# Questions about a minibinder and its helix-turn-helix target

The starting design is an 83-residue minibinder that rests three helices against its target, an HTH cro/C1-type domain-containing protein from Actinomycetes. All structures and binding effects here are computed, not measured.

Target sequence: MDTTDQYTQEEIPLSPKGIGTWVRKRRQTLSITQQELATSTNVSRQAIARLEKGSPDVRLSTALDAIQALRGQGNGA

Starting design: MSSRRVLSILKRILNRRYPSPEYNFFRIMVAAAIMYVLSKYKSREEVKREAKKLVKEALKENGISGRERVDEVIDEIIDEIFA

Predicted starting complex, target first:
Amino acid sequence: MDTTDQYTQEEIPLSPKGIGTWVRKRRQTLSITQQELATSTNVSRQAIARLEKGSPDVRLSTALDAIQALRGQGNGA
Amino acid sequence: MSSRRVLSILKRILNRRYPSPEYNFFRIMVAAAIMYVLSKYKSREEVKREAKKLVKEALKENGISGRERVDEVIDEIIDEIFA
């Protein structure tokens, strides 16, 4: 029963820029705009932009909600 | 094991154990490591071991020191996820 792990097997580089780049690339692959991701995670578009740039100011909730949204969207597109 | 529940546990415990803004990236790093390990391993003990390994490597790569209790925090998170 491994249907839930296919999108999380990609290793996210564990640095500010690595996480940010992963978010941007995944969002672009899924054809999701920054505004659409921001809306789905209930944050501003600027918060998503800061996350993608690897800003040190990013809140845990913003990063995790975005990562989870992008992991969960990969098969449904 | 619901992904919404996992995210809730991660946010609650990490924000409680490391509340200061100086820990912003560190909390994200630990959470991302745990999410990845949960996707790859199934047993509580494997998940604990691999999460600690990934976090230790990431701390070195990012030049982060002073997180001596992170293994205890990882244990707390994983025990709650598997509870």

Helix 1 lies against target L60, S61, L64 and Q68, and its K11 forms a salt bridge with target D65. Helix 2 spans that same target helix and the loops around target L14 and P56. Helix 3 meets target L14 and S15.

Residues belong to the binder unless marked as the target's. Each variant is made from, and compared with, the template, meaning the best design so far.

## Helix 2 and the target's P56 loop

Does I to R at position 28, with L to I at position 54, lose or gain affinity?

It is predicted to lose a great deal. I28 nestles among target V58, L60 and A63, while L54 only grazes target L14. The variant cannot be placed reliably on the target, so its contacts are unknown. Burying a charge in a hydrophobic patch is a plausible cause, though neither mutation is tested alone.

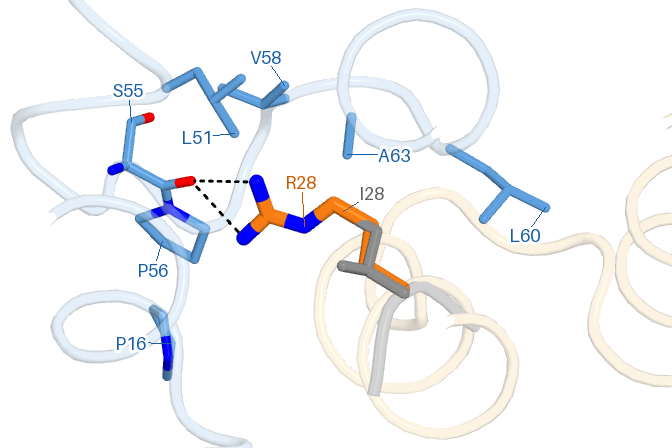
I to R at position 28 near target V58, L60 and A63, with the old side chain gray, the new one orange and target residues blue. The close-ups each come from a single predicted structure, whose polar contacts are dashed; only those that persist from model to model count as bonds in the text.

What is the call on L to I at position 7 with F to R at position 25: keep, cut or indifferent?

Cut; predicted binding worsens. I7 still meets target L64 and Q68. R25 keeps target P16 and reaches P56, but gives up the ring's contacts with target L14 and S15, and N62 also slips off target S15. The contacts point toward position 25 without proving it responsible.

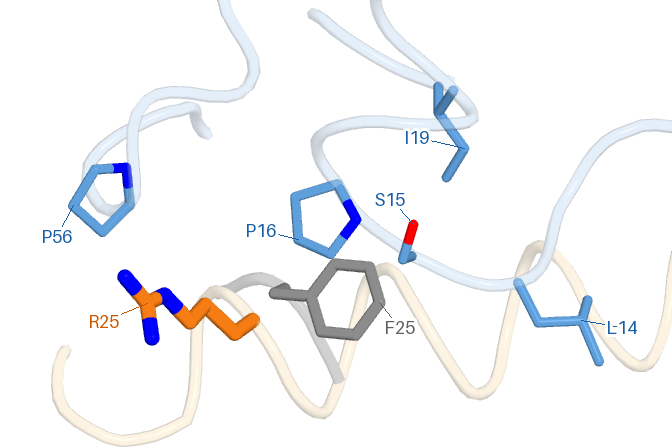
F to R at position 25, with target L14, S15, P16 and P56.

Would F to W at position 25 hurt the binder's grip?

No, binding is expected to hold about steady. The larger ring leaves target L14 and S15, lies against target P16, I19, G54, P56 and V58, and hydrogen-bonds to the backbone of target S55. Gains and losses seem to cancel, and the template keeps F25.

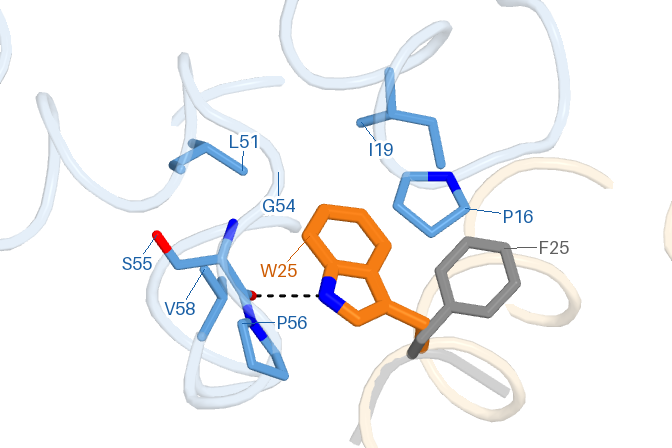
F to W at position 25, with target P16, I19, S55, P56 and V58.

Does G in place of F at position 25 make binding less or more avid?

Far less avid, by prediction. Glycine has no side chain to cover target L14, S15 and P16, and N62 loses its packing against target S15. The missing ring probably explains much of this, and glycine may also loosen the helix.

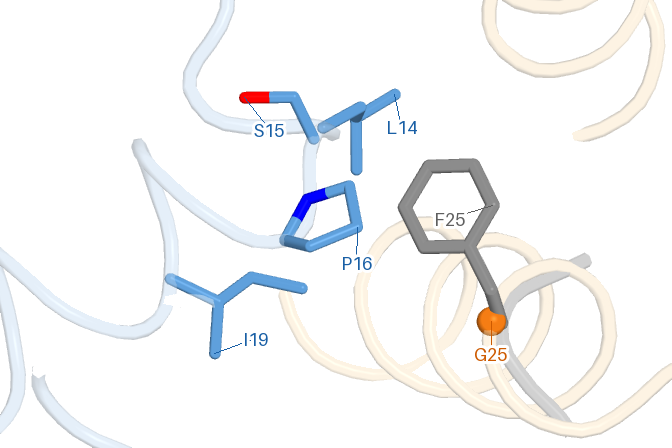
F to G at position 25, with target L14, S15, P16 and I19.

Is R to E at position 27 worth synthesizing for tighter binding?

No, it is predicted to bind worse. Both side chains lean on target L60, but the variant loses the hydrogen bond from N24 to the backbone of target P56. A shorter, oppositely charged side chain may shift how this turn meets the loop.

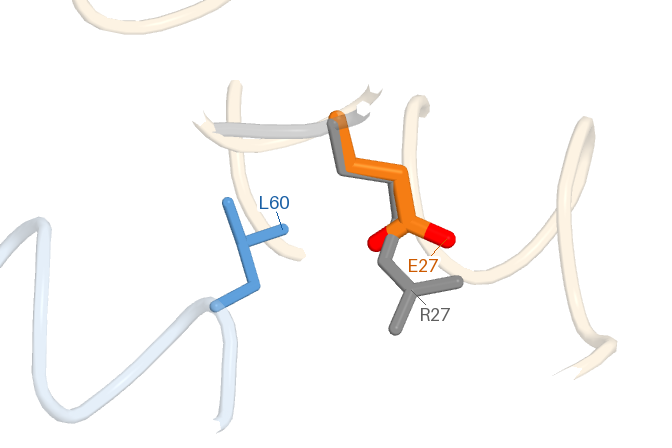
R to E at position 27, beside target L60.

## Along helix 2 and its flanks

Is this a worse binder after Y to Q at position 36 and S to R at position 39?

No, it is predicted to bind better, and both mutations enter the template. Y36 rests on target E10 and E11, whereas Q36 meets target E11 and I12 and hydrogen-bonds to the latter's backbone, a natural role for an amide. S39 has no lasting contact, while R39 lies against target R71 despite their like charges, as arginines can. Either mutation could supply the gain.

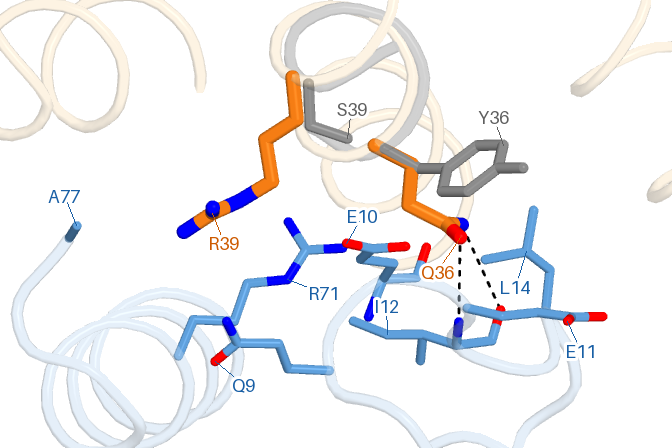
Y to Q at position 36 and S to R at position 39, with target E10, E11, I12 and R71.

Does affinity fall or rise with R to W at position 27?

Computed affinity falls sharply. W27 only brushes target L60, on which R27 rests. Y23 picks up target R59, but L10 leaves target L64, L54 leaves target L14, and N24 loses its bond to target P56. Such scattered losses suggest that the bulky ring shifts the whole binder.

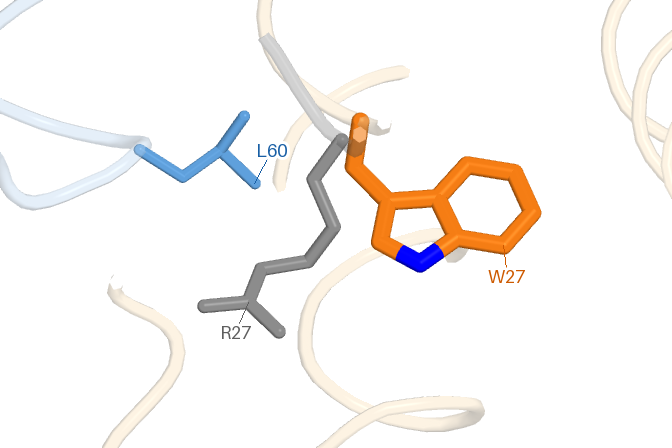
R to W at position 27, beside target L60.

Keep, cut or indifferent: S to P at position 3 with M to L at position 29?

Indifferent; modelled binding is flat, and neither is adopted. P3 touches target Q68 more lightly than S3 does, and both M29 and L29 merely skim target L14. These contacts look peripheral.

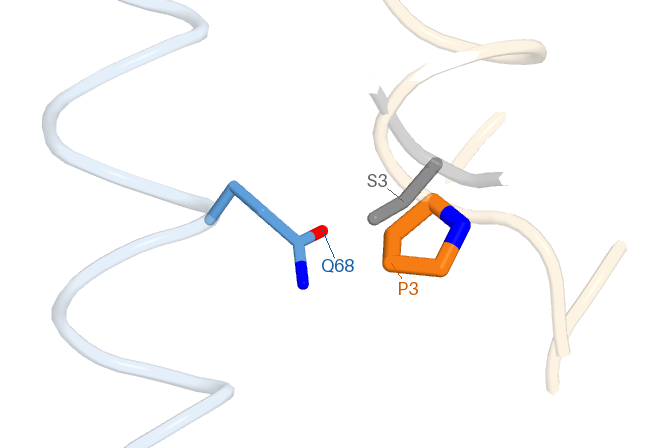
S to P at position 3, beside target Q68.

Would A to I at position 32 weaken the hold on the target?

No, it is predicted to strengthen it, and I32 joins the template. Alanine scarcely reaches target L14, while isoleucine fits against target I12, L14, I19 and I67. The larger hydrophobic side chain appears to fill a hollow between the target's loop and helices.

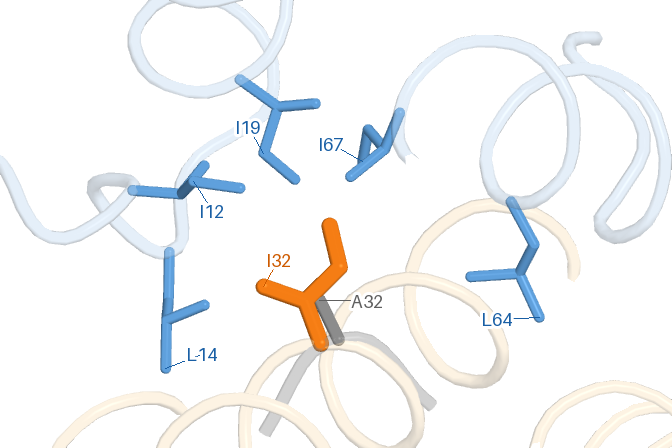
A to I at position 32, with target I12, L14, I19 and I67.

With R to Q at position 39 and N to R at position 62, does the variant bind less or more avidly?

Less avidly, according to the prediction. Q39 stays against target R71, replacing a like-charge pairing with a hydrogen bond. R62 only grazes target P16, giving up N62's bond to the backbone of target L14 and its contact with target S15. That loss seems the likelier cause, though it is not isolated.

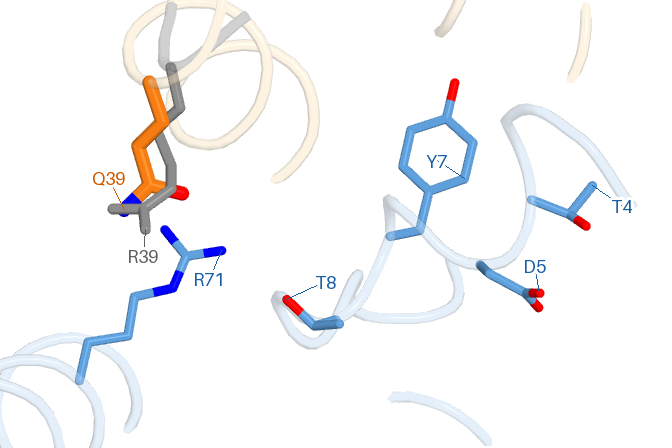
R to Q at position 39, with target T8 and R71.

For tighter binding, is it worth making F to Y at position 25 with A to K at position 33?

No, predicted binding is far worse. Y25 keeps target P16 and I19 but trades target L14 and S15 for V58 and a bond to the S55 backbone. K33 loses alanine's faint touch on target L14. N24 gains a bond to the backbone of target V58, but I28 leaves that residue, and Q36 loses target E11 and its bond to target I12. Either mutation could drive this rearrangement.

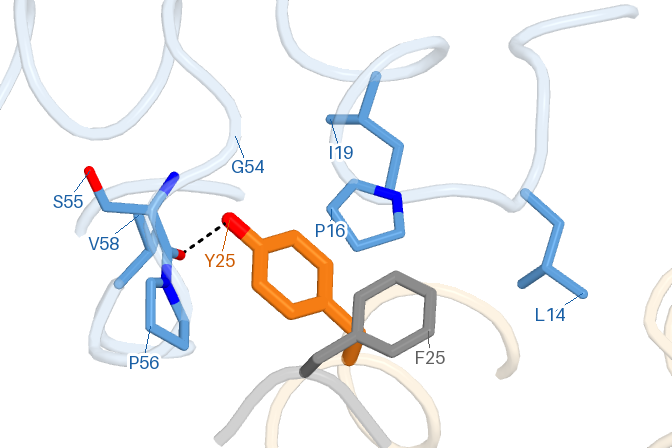
F to Y at position 25, with target P16, I19, S55 and V58.

Is binding worse after I to T at position 28?

No, it is computed to be about the same, and I28 stays. The smaller T28 keeps target A63 but lets go of target V58 and L60. New contacts may compensate: K11 reaches target L60, N24 bonds to the backbone of target D57, and the F25 backbone bonds to that of target P56.

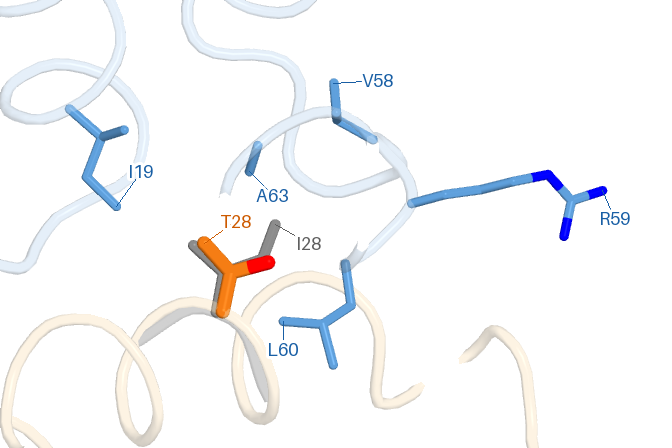
I to T at position 28, with target V58, L60 and A63.

Is affinity lost or gained through I to L at position 32 and K to N at position 40?

Neither, by prediction, so the template stands. L32 keeps target L14, I19 and I67 and swaps target I12 for L64, apparently filling much the same hollow. N40 drops K40's salt bridge to target E11, with no evident net cost.

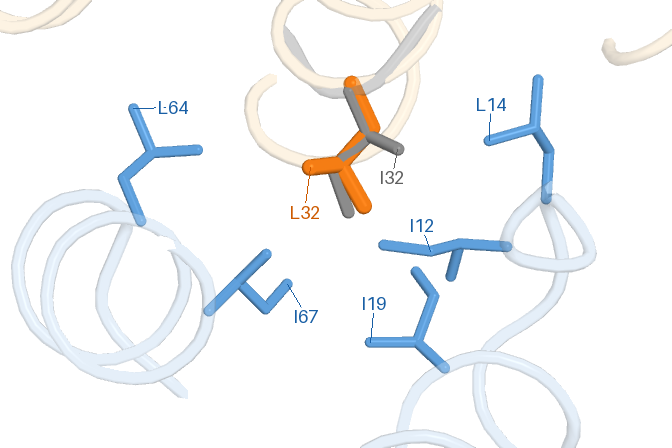
I to L at position 32, with target I12, L14, I19, L64 and I67.

Should A to Q at position 33 with Q to R at position 36 be kept, cut or met with indifference?

Cut; modelled binding worsens greatly. Q33 presses more fully on target L14 than alanine does, but R36 exchanges glutamine's hold on target E11 and I12 for a bond to the backbone of target E10. I28 also loses target V58, K40 its salt bridge, and L54 target L14. Either larger side chain might crowd the loop.

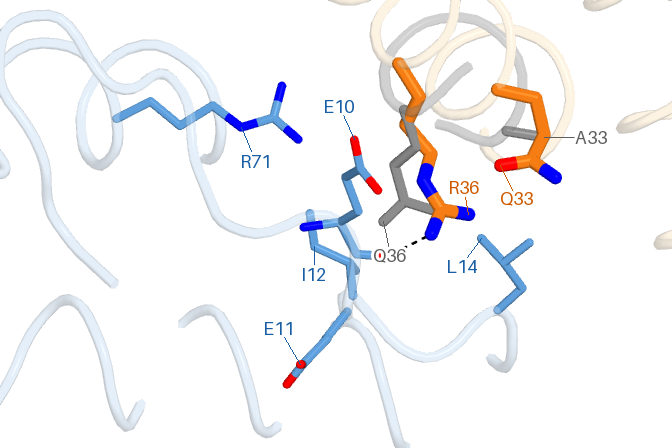
Q to R at position 36 and A to Q at position 33, with target E10, E11, I12 and L14.

## Helices 1 and 3

Would L to Y at position 14 of the binder loosen its grip?

Yes, predicted binding weakens greatly. Both residues sit on target L60, but K11 now loses target L64 and I28 loses target V58, although N24 gains a bond to the latter's backbone. The larger ring may push neighboring side chains out of place.

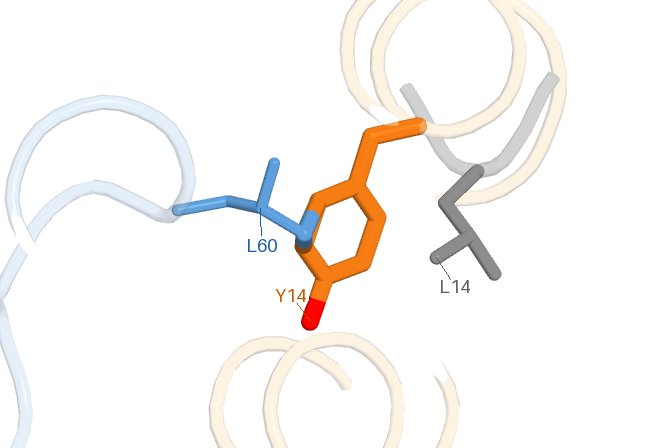
L to Y at binder position 14, beside target L60.

Does L to I at position 7, on its own, give less or more avid binding?

Predicted binding is about equally avid, and L7 stays. Both isomers cover target L64 and Q68, though K11 loses target L64 and K40 its salt bridge. This supports R25 as the problem in the earlier pairing, although the template now differs.

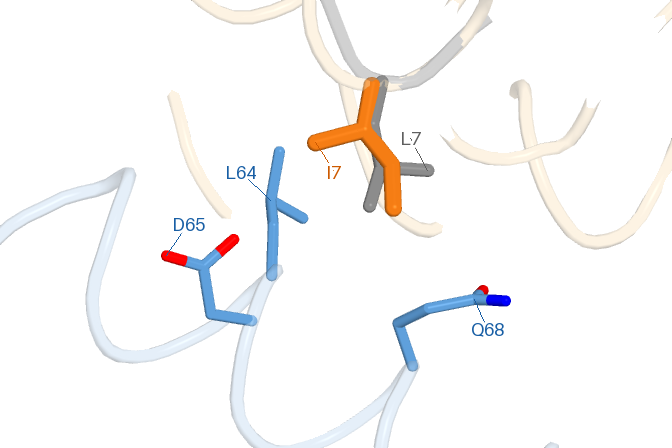
L to I at position 7, with target L64, D65 and Q68.

Does S to P at position 3 alone merit synthesis for a tighter hold?

Probably not; computed binding looks unchanged, and S3 stays. Either residue only skims target Q68 here. The salt bridge from K40 to target E11 disappears again without a clear penalty, suggesting that it contributes little.

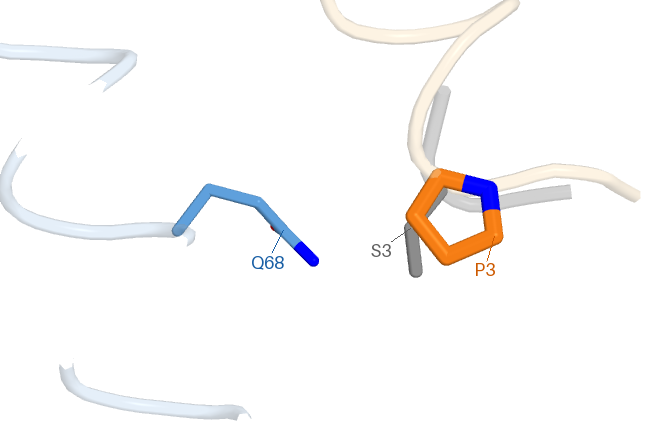
S to P at position 3, near target Q68.

Is the design a poorer binder after L to A at position 54?

No, it is expected to bind about the same, and L54 stays. Alanine retains only a trace of leucine's contact with target L14, while K11 gains target L60. Other binder residues probably cover target L14 well enough.

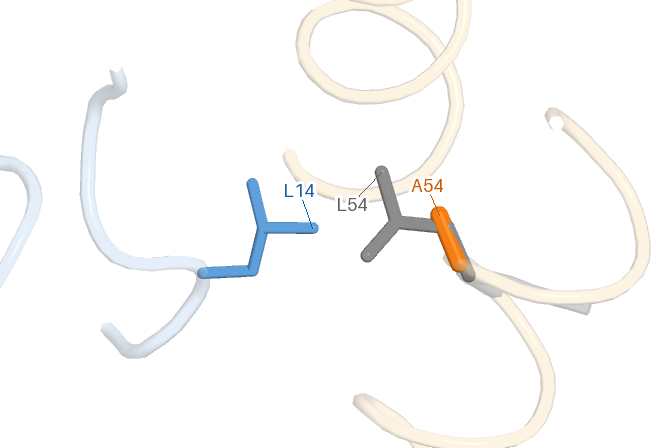
L to A at position 54, beside target L14.

Does K to L at position 11 cost affinity or add it?

It is predicted to cost affinity, so K11 stays. L11 keeps target S61 and L64 and adds L60, but cannot form the salt bridge to target D65. Extra hydrophobic contact apparently fails to replace that charge pair.

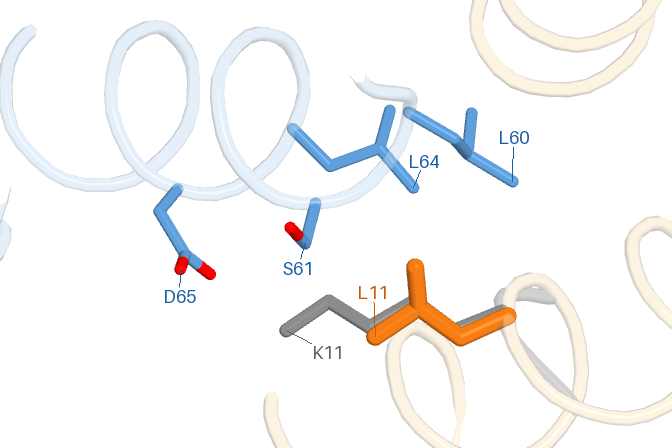
K to L at position 11, with target L60, S61, L64 and D65.

## The whole interface

The best design carries A to I at position 32, Y to Q at position 36 and S to R at position 39. It is predicted to bind far better than the start, with a confidently modelled interface.

Final design: MSSRRVLSILKRILNRRYPSPEYNFFRIMVAIAIMQVLRKYKSREEVKREAKKLVKEALKENGISGRERVDEVIDEIIDEIFA

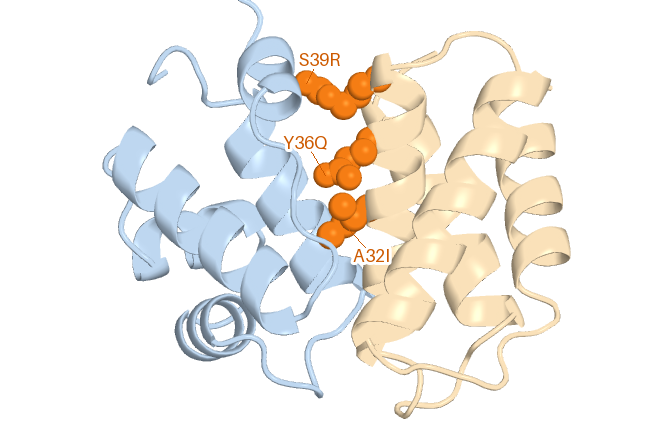
The final complex, with the target pale blue, the binder pale orange and side chains that differ from the start as orange spheres.

What does this target want from a binder?

The predictions favor a hydrophobic center on helix 2: F or W at position 25 against target P16 and I19, and I or L at position 32 between target L14 and I67. Position 28 accepts I or the smaller T. Beside target L60, they favor L at position 14 and R at position 27.

Around that center, they favor K11 paired with target D65. They also favor Q36 and N62 bonding to the target's loop backbone, with R39 against target R71, though this evidence comes from paired mutations. Positions 3, 7, 40 and 54 look more forgiving.

The predictions argue against G at position 25, E or W at 27, Y at 14 and L at 11. R at positions 25, 28, 36 or 62 and larger residues at 33 are also suspect, since each appears only in a double mutant with weaker modelled binding.